Researcher: The target is a restriction endonuclease from Pseudomonadota, possibly a single domain of it.

Its sequence is: MPKKNTNARYRTEAFERQNGRCIYCDAQMWLGGALAQRAFGEAHGIRPRAARAFKATAEHLVPRQNGGRTDRDNIAAACRLCNMRRHRRKWQLTPEQFRAHVQRRLAAGRWR

The starting binder is a nanobody, numbered sequentially along its chain: EVQLVESGGGLVQAGGSLRLSCVASGITSSLFYMAWYRQPPGNERDWVATIAGTTTNYADSVKGRFTVSRDNAKNTLYLQMNSLEPEDTATYYCWDTLRDIWGQGTLVTVSS

Co-folded model of the target and the binder:
């Protein structure tokens, strides 16, 4: 059975479960193609290129490099910015630790 | 195959109201992330409103006059349009953003 769409399917389920909001920063996210990106930008007063940061992604709670699998229980929805920043870190934080980090940075005005 | 069918369009006097419906048929699915677009005569489609879960967003030109809502039991998306103006004249389309599926449209004509 092909594995295509597994990340996308679980990401979309998580997106709906999370009421369209990122598990780390709580920002509203978007899904779809170029029209959805443009619509999100218009709704939020930002350019379509800036809207890319808010695209929903499949967030592996246990990263693949640490043995995380593509399971429904291991996939959440996170915006592109939060997903990218968590997985570029030298030392991986747990989802709970990373959320706390993101929330502190947002409160200080230093996340976006 | 999922199909979207808009209805409720017609001729209305300026200042009047209309309620558009978009019924989803075919494969049962969530109407979690849906949008309304409109195409004025001789122009491109313009974004009107988006609903994602409980979050709604509106184009500036329709804020305070239009309300998007959803009845998942009936697989129906609604657009309540109040205080209609001649510039609201357009064919209105619903769009399933996750599946990239469009309805056939329903014409709204607002007379002076």
């Amino acid at each position: 059975m092909p594995k295509k769409n597994t990340n996308a399917r679980y990401r979309t389920e998580a997106f709906e479960r999370q009421n369209g909001r990122c598990i780390y920063c709580d920002a509203q996210m978007w899904l779809g193609g170029a029209l959805a990106q443009r619509a999100f930008g218009e709704a939020h007063g930002i350019r379509p290129r800036a809207a890319r940061a808010f695209k929903a992604t499949a967030e592996h709670l246990v990263p693949r490099q640490n043995g995380g699998r593509t399971d429904r229980d291991n996939i959440a929805a996170a915006c592109r910015l939060c997903n990218m920043r968590r997985h570029r870190r030298k030392w991986q934080l747990t989802p709970e630790q990373f959320r706390a980090h993101v929330q502190r940075r947002l409160a200080a005005g230093r996340w976006r | 195959e999922v199909q979207l069918v808009e209805s409720g369009g017609g001729l209305v006097q300026a200042g009047g109201s209309l309620r558009l419906s978009c019924v989803a048929s075919g494969i049962t699915s969530s109407l979690f992330y849906m949008a309304w677009y409109r195409q004025p005569p001789g122009n491109e489609r313009d974004w009107v409103a988006t609903i994602a879960g409980t979050t709604t967003n509106y184009a500036d030109s329709v804020k305070g006059r239009f309300t998007v809502s959803r009845d998942n039991a009936k697989n129906t998306l609604y657009l309540q349009m109040n205080s209609l103006e001649p510039e609201d004249t357009a064919t209105y389309y619903c769009w399933d953003t996750l599946r990239d599926i469009w309805g056939q449209g329903t014409l709204v004509t607002v007379s002076s």

What is the site like?

Modeller: It combines the target's helical residues T12, F15, E16, L35, A36, A39, E42, A43 and H44 with its loop residues N19, G20, R21, Q28, W30, L31 and G32. All the structures and outcomes here are computed, so each effect reflects a comparison of predicted interfaces rather than a measurement.

Researcher: Each round is compared with the parent sequence, the best design so far. The binder's G53, in CDR2, grazes the target's N19. What would you anticipate from G to Y at position 53?

Modeller: A decline in predicted binding, with no reliable pose. Glycine takes little room and permits unusual backbone angles, so tyrosine may crowd or strain the loop.

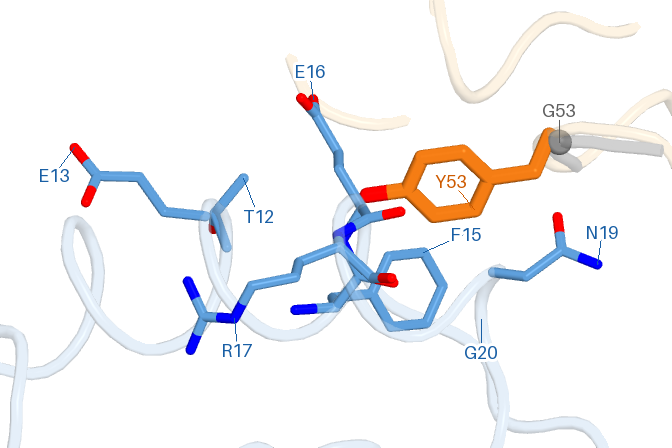
G to Y at position 53 near target F15, E16 and N19, with the old side chain gray, the new one orange and target residues blue. Dashes in these pictures mark polar contacts in a single prediction; a bond that most other predictions lack is treated as absent in the text.

Researcher: The binder's Y33, in CDR1, rests against target F15, W30 and L31, while A52 in CDR2 brushes target N19 and Q28. Can Y to F at position 33 with A to P at position 52 be regarded as beneficial?

Modeller: No, the pair is predicted to be detrimental, and its placement is uncertain. Losing the hydroxyl or stiffening CDR2 with proline could be responsible.

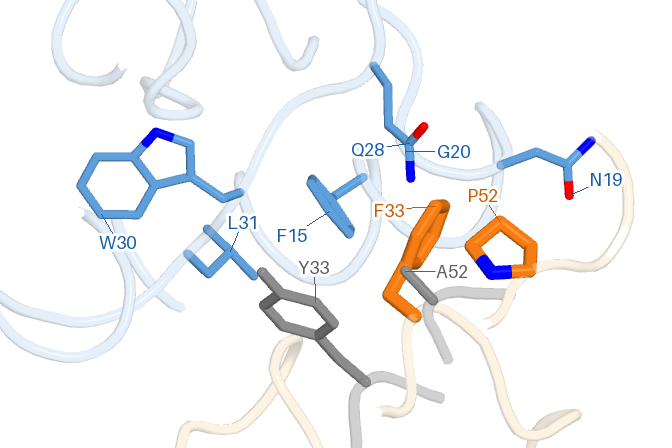
Y to F at position 33 and A to P at position 52, near target F15, N19, W30 and L31.

Researcher: The binder's N57, in CDR2, lies against target A43. Would you expect N to V at position 57 to loosen the hold?

Modeller: Yes, the modelled hold loosens, and no dependable pose emerges. Valine is short, branched and unable to hydrogen bond through its side chain, which may suit this spot poorly.

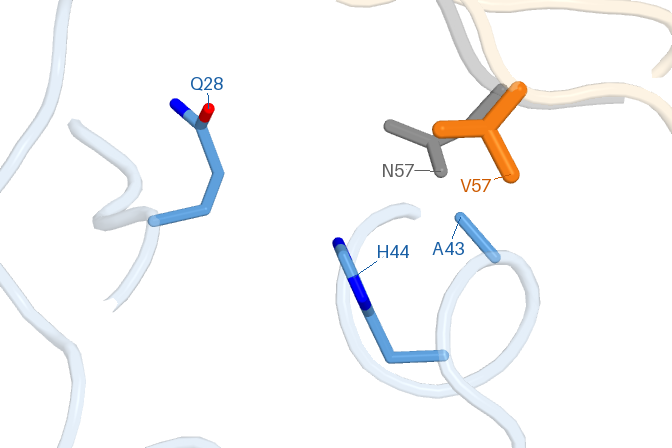
N to V at position 57, near target Q28, A43 and H44.

Researcher: Categorise A to K at position 52, N to E at position 57 and T to V at position 97 together. The binder's A52 skims target N19 and Q28, N57 meets target A43, and T97 in CDR3 grazes target L31 and G32.

Modeller: Affinity-reducing, by prediction, with no trustworthy pose. Burying new charges in CDR2 could be costly, though the effects cannot be separated.

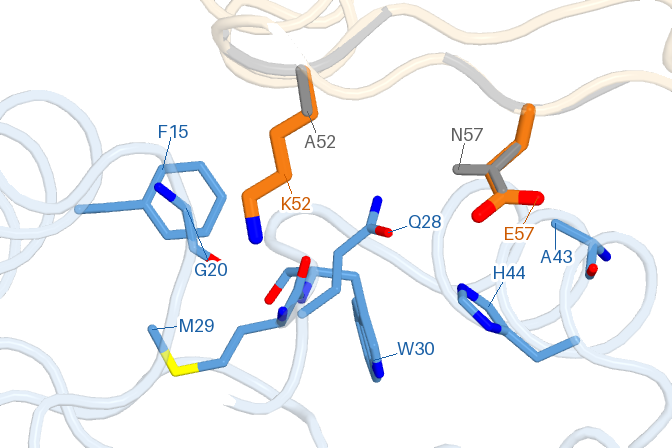
A to K at position 52 and N to E at position 57, near target F15, Q28 and A43.

Researcher: What would you anticipate from Y to L at position 33, where the binder's tyrosine contacts target F15, W30 and L31?

Modeller: An improvement in predicted binding, so L33 enters the parent sequence. Leucine keeps target F15 and L31 but gives up W30. It suits a nonpolar patch, although the contacts don't explain why it does better.

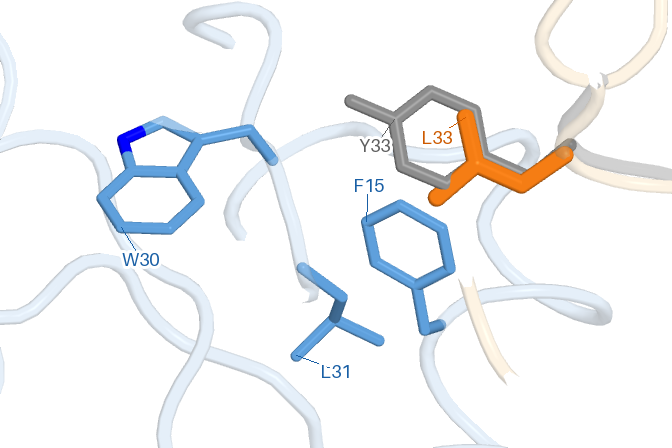
Y to L at position 33, beside target F15, W30 and L31.

Researcher: The binder's S30, in CDR1, just reaches target E16, and N57 sits against target A43. Is S to N at position 30 with N to W at position 57 beneficial?

Modeller: No, it is predicted to be strongly detrimental, and the binder finds no clear placement. Tryptophan may be too bulky here, but the CDR1 replacement could also contribute.

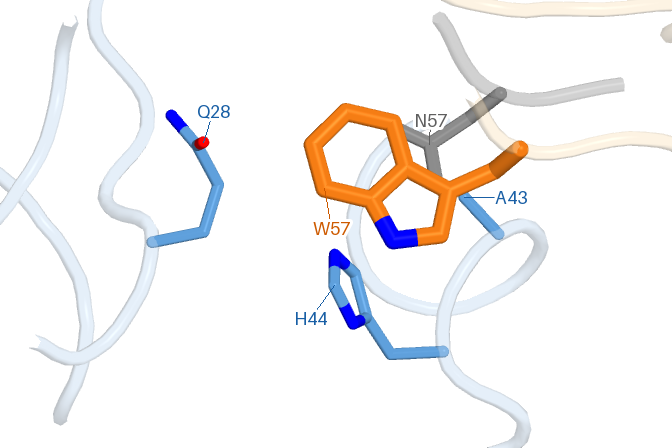
N to W at position 57, near target Q28, A43 and H44.

Researcher: Would A to V at position 52 with N to Y at position 57 loosen the hold? The binder's A52 now brushes only target N19, and N57 still meets target A43.

Modeller: No, the predicted hold tightens, and both are carried forward. V52 packs against target F15 and Q28. Y57 hydrogen bonds to target Q28 and lies against Q28, A43 and H44. The added packing and polar contact plausibly outweigh the hydrogen bonds that binder T54 loses to target N19, though neither replacement can take sole credit.

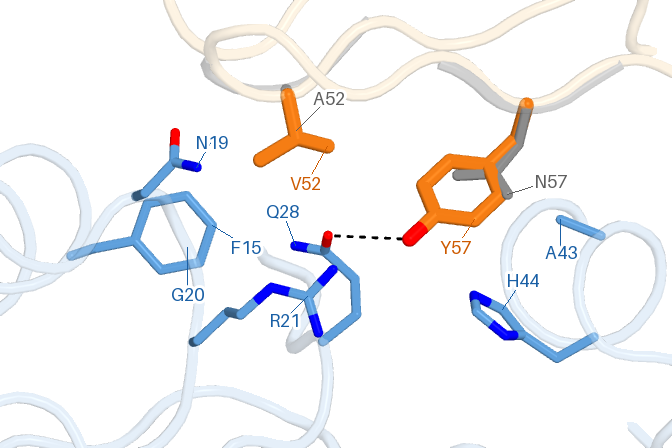
A to V at position 52 and N to Y at position 57, near target F15, Q28, A43 and H44.

Researcher: Categorise F to N at position 32 with Y to D at position 57. The binder's F32, in CDR1, covers target F15, E16 and N19, while Y57 bonds to target Q28 and rests on A43 and H44.

Modeller: Strongly affinity-reducing in the prediction, with no settled pose. Both rings give way to small polar groups, probably sacrificing packing, and aspartate may be unwelcome near target E42.

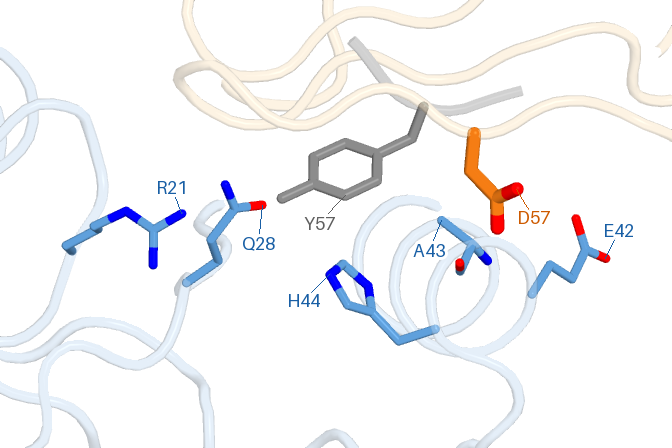
Y to D at position 57, near target Q28, E42, A43 and H44.

Researcher: What would you anticipate from G to K at position 53 with Y to I at position 57? The binder's G53 skims target N19, and Y57 engages target Q28, A43 and H44.

Modeller: A large decline in predicted binding, without a credible pose. Isoleucine cannot reproduce tyrosine's hydrogen bond, and lysine may crowd the loop.

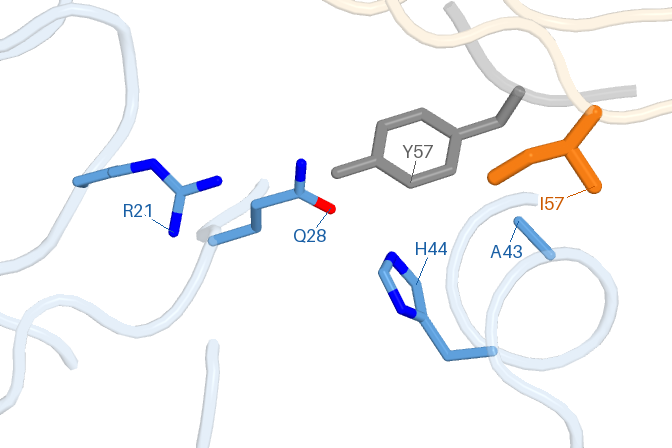
Y to I at position 57, near target Q28, A43 and H44.

Researcher: The binder's F32 contacts target F15, E16 and N19, V52 contacts target F15 and Q28, and T97 brushes target L31 and G32. Are F to D at position 32, V to T at position 52 and T to I at position 97 beneficial together?

Modeller: No, they are predicted to be detrimental, and the binder docks differently. D32 only grazes target Q28, T52 moves to target A43, and I97 lies on target A36 and A39. Losing the nonpolar contacts with target F15 may undermine the earlier arrangement.

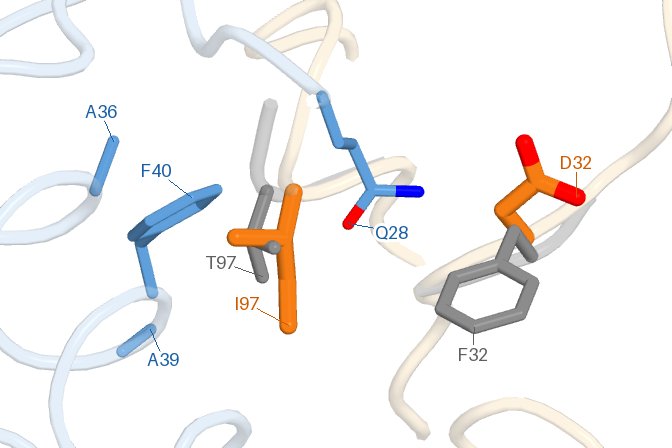
F to D at position 32 and T to I at position 97, with the old binder laid onto the new pose near target Q28, A36 and A39.

Researcher: Would F to L at position 32 with L to N at position 98 loosen the hold? The binder's F32 lies on target F15, E16 and N19, and L98 in CDR3 on target T12 and L31.

Modeller: Yes, the modelled hold loosens greatly, leaving the pose unresolved. Asparagine is a poor substitute for leucine against a nonpolar surface, which may matter, but its effect is not isolated.

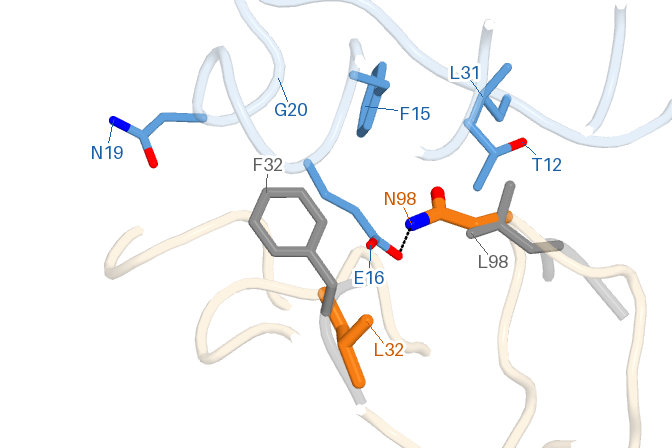
F to L at position 32 and L to N at position 98, near target T12, F15, E16 and L31.

Researcher: Starting from those same contacts, categorise F to Y at position 32 with L to K at position 98.

Modeller: Strongly affinity-reducing, as predicted, again with no reliable pose. Lysine would put a charge beside target L31. This is consistent with binder position 98 preferring a hydrophobic residue, although position 32 changes both times.

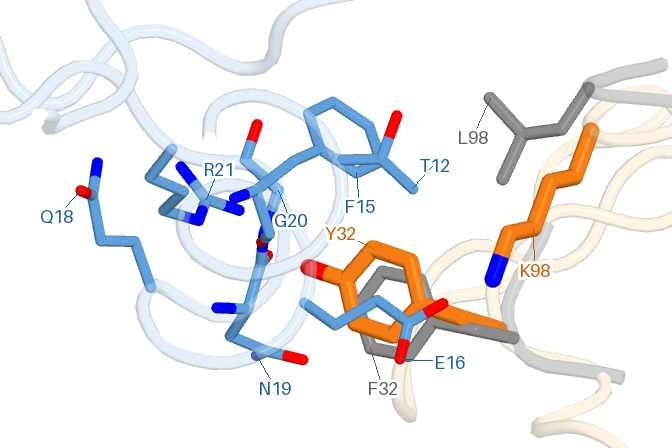
F to Y at position 32 and L to K at position 98, near target T12, F15 and E16.

Researcher: The binder's L33 contacts target F15 and L31, and T55 in CDR2 brushes target N19 and Q28. What would you anticipate from L to Y at position 33 with T to V at position 55?

Modeller: An improvement in predicted binding, and both join the parent sequence. Y33 packs against target F15, W30 and L31 and hydrogen bonds to the backbone of L31, while V55 only grazes target R21. Binder W95 gains target G32, binder L98 trades target L31 for F15, and binder Y57 loses its packing on target Q28. The starting tyrosine lacked that backbone bond, so its value may depend on the altered CDR2.

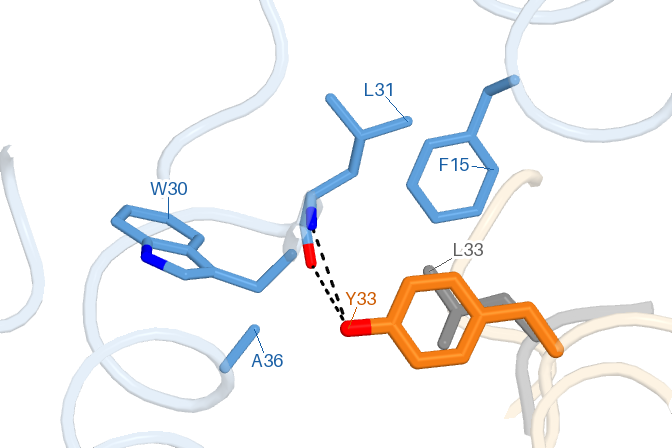
L to Y at position 33, beside target F15, W30 and L31.

Researcher: Is F to S at position 32 with T to F at position 97 beneficial? The binder's F32 still covers target F15, E16 and N19, and T97 skims target L31 and G32.

Modeller: No, it is predicted to be highly detrimental, with no convincing placement. Serine offers little packing surface, and phenylalanine may not fit in threonine's space.

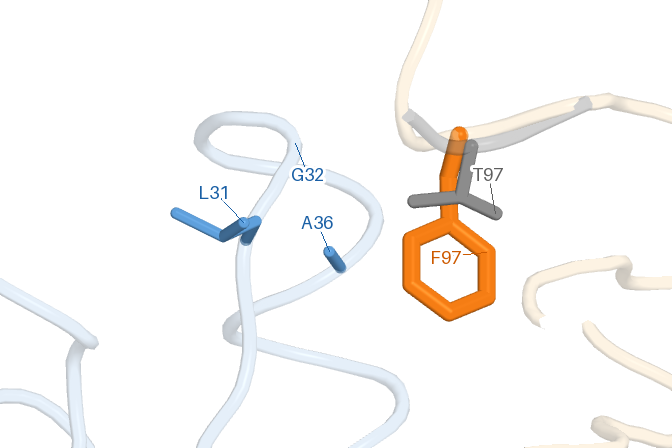
T to F at position 97, near target L31, G32 and A36.

Researcher: Would F to V at position 32, T to V at position 97 and R to K at position 99 loosen the hold? The binder's F32 and T97 have those same contacts, and R99 in CDR3 has no lasting contact with the target.

Modeller: No, the computed hold tightens, and all three are kept. V32 packs only against target E16, V97 still brushes target L31 and G32, and K99 makes no stable contact. However, binder L98 adds target E16 and L31, and binder Y57 regains its packing on target Q28. A smaller residue at position 32 may let its neighbours settle closer, but no replacement is isolated.

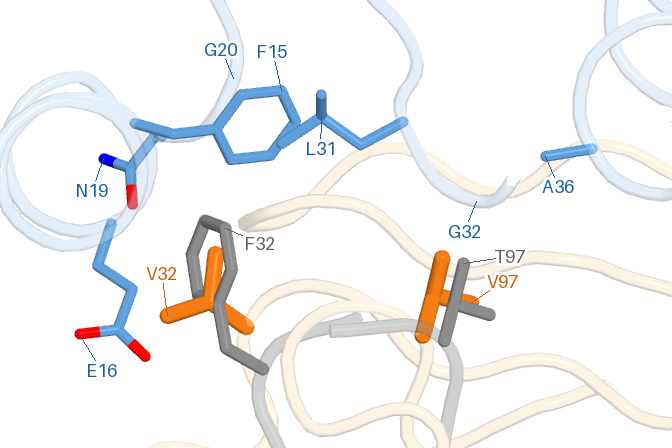
F to V at position 32 and T to V at position 97, near target F15, E16, L31 and G32.

Researcher: Categorise V to H at position 32, Y to F at position 33 and Y to D at position 57. The binder's V32 meets target E16. Y33 lies on target F15, W30 and L31, bonding to the L31 backbone, and Y57 lies on target Q28, A43 and H44, bonding to Q28.

Modeller: Strongly affinity-reducing, by prediction, and the pose is uncertain. Both tyrosine hydroxyls disappear, probably taking their hydrogen bonds with them.

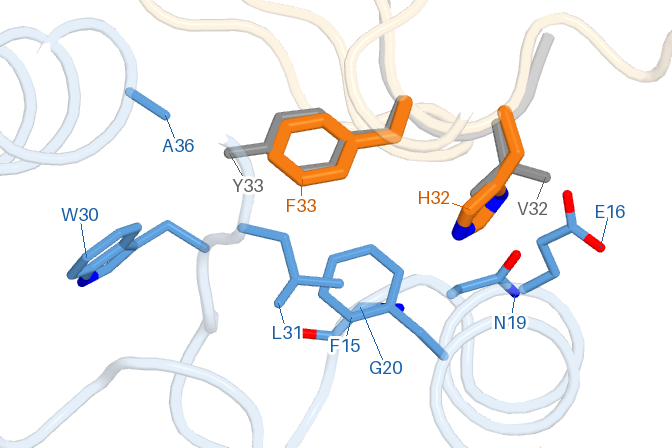
V to H at position 32 and Y to F at position 33, near target F15, E16, W30 and L31.

Researcher: What would you anticipate from Y to N at position 33 with G to A at position 53? The binder's Y33 has the contacts just described, and G53 grazes target N19.

Modeller: A steep decline in predicted binding. N33 only brushes target F15, and binder W95 loses target G32. A53 does pack against target N19, and binder D60 is no longer close to the like charge of target E42, but these apparently cannot offset losing the tyrosine's contacts.

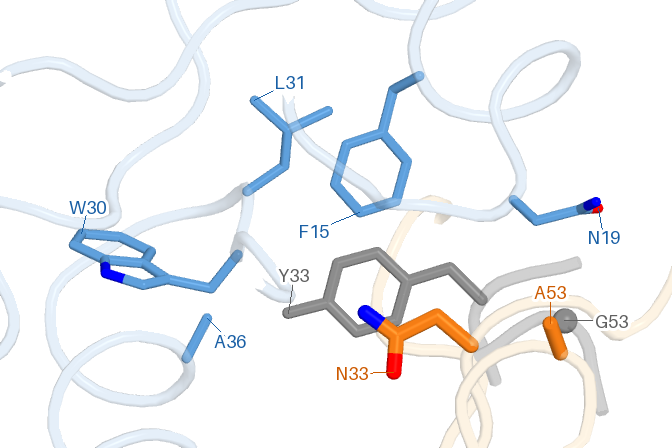
Y to N at position 33 and G to A at position 53, near target F15, N19, W30 and L31.

Researcher: Is Y to F at position 33 with V to G at position 55 beneficial? The binder's Y33 holds target F15, W30 and L31, and V55 skims target R21 and Q28.

Modeller: No, it is predicted to be severely detrimental, with no dependable pose. Phenylalanine lacks the hydroxyl to bond with the target's L31 backbone, and glycine may make CDR2 too flexible. Either could contribute.

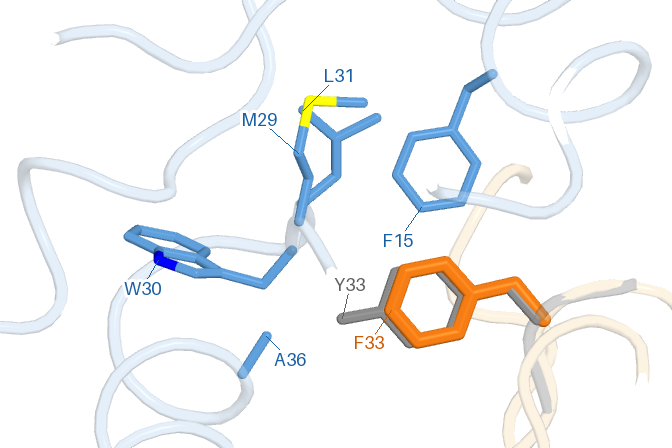
Y to F at position 33, near target F15, W30 and L31.

Researcher: Which design is best overall?

Modeller: The parent sequence that combines V32, V52, V55, Y57, V97 and K99, with the original Y33 restored. It is predicted to bind far better than the start, with a confidently modelled interface.

Its sequence is: EVQLVESGGGLVQAGGSLRLSCVASGITSSLVYMAWYRQPPGNERDWVATIVGTVTYYADSVKGRFTVSRDNAKNTLYLQMNSLEPEDTATYYCWDVLKDIWGQGTLVTVSS

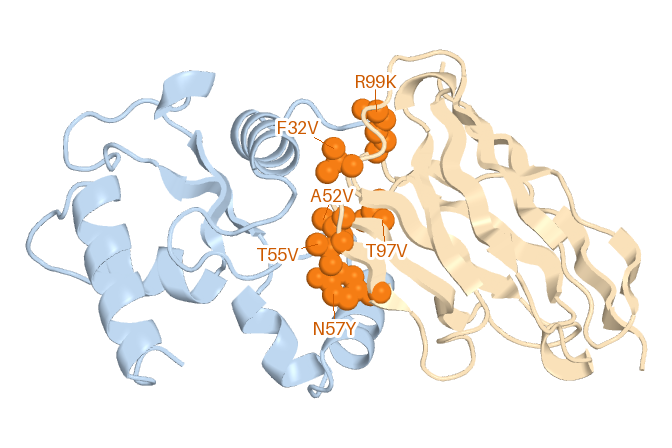
The whole final complex, with the target pale blue, the binder pale orange and side chains that differ from the start as orange spheres.

Researcher: What does this target want from a binder?

Modeller: The predictions favor nonpolar packing around the target's F15 and L31, supported by hydrogen bonds. On the binder, that means leucine at position 98, valine at 52, and tyrosine at 33 where it can reach the target's L31 backbone, though leucine can also serve there. Tyrosine at 57 spans target Q28, A43 and H44. Valine suits binder position 32 in the final setting, next to target E16, which also hydrogen bonds to binder S30.

Beyond those, binder Y37, W95 and W102 gather around target L35, and binder W47 covers target A39, E42 and A43. None of these is varied, so their importance is inferred from contacts alone.

The predictions favor keeping glycine at binder position 53 and avoiding small polar residues at 32 and 33, polar or charged ones at 52 and 98, and acidic or branched aliphatic ones at 57. Most of these warnings come from combined replacements, so they are less certain for any single position.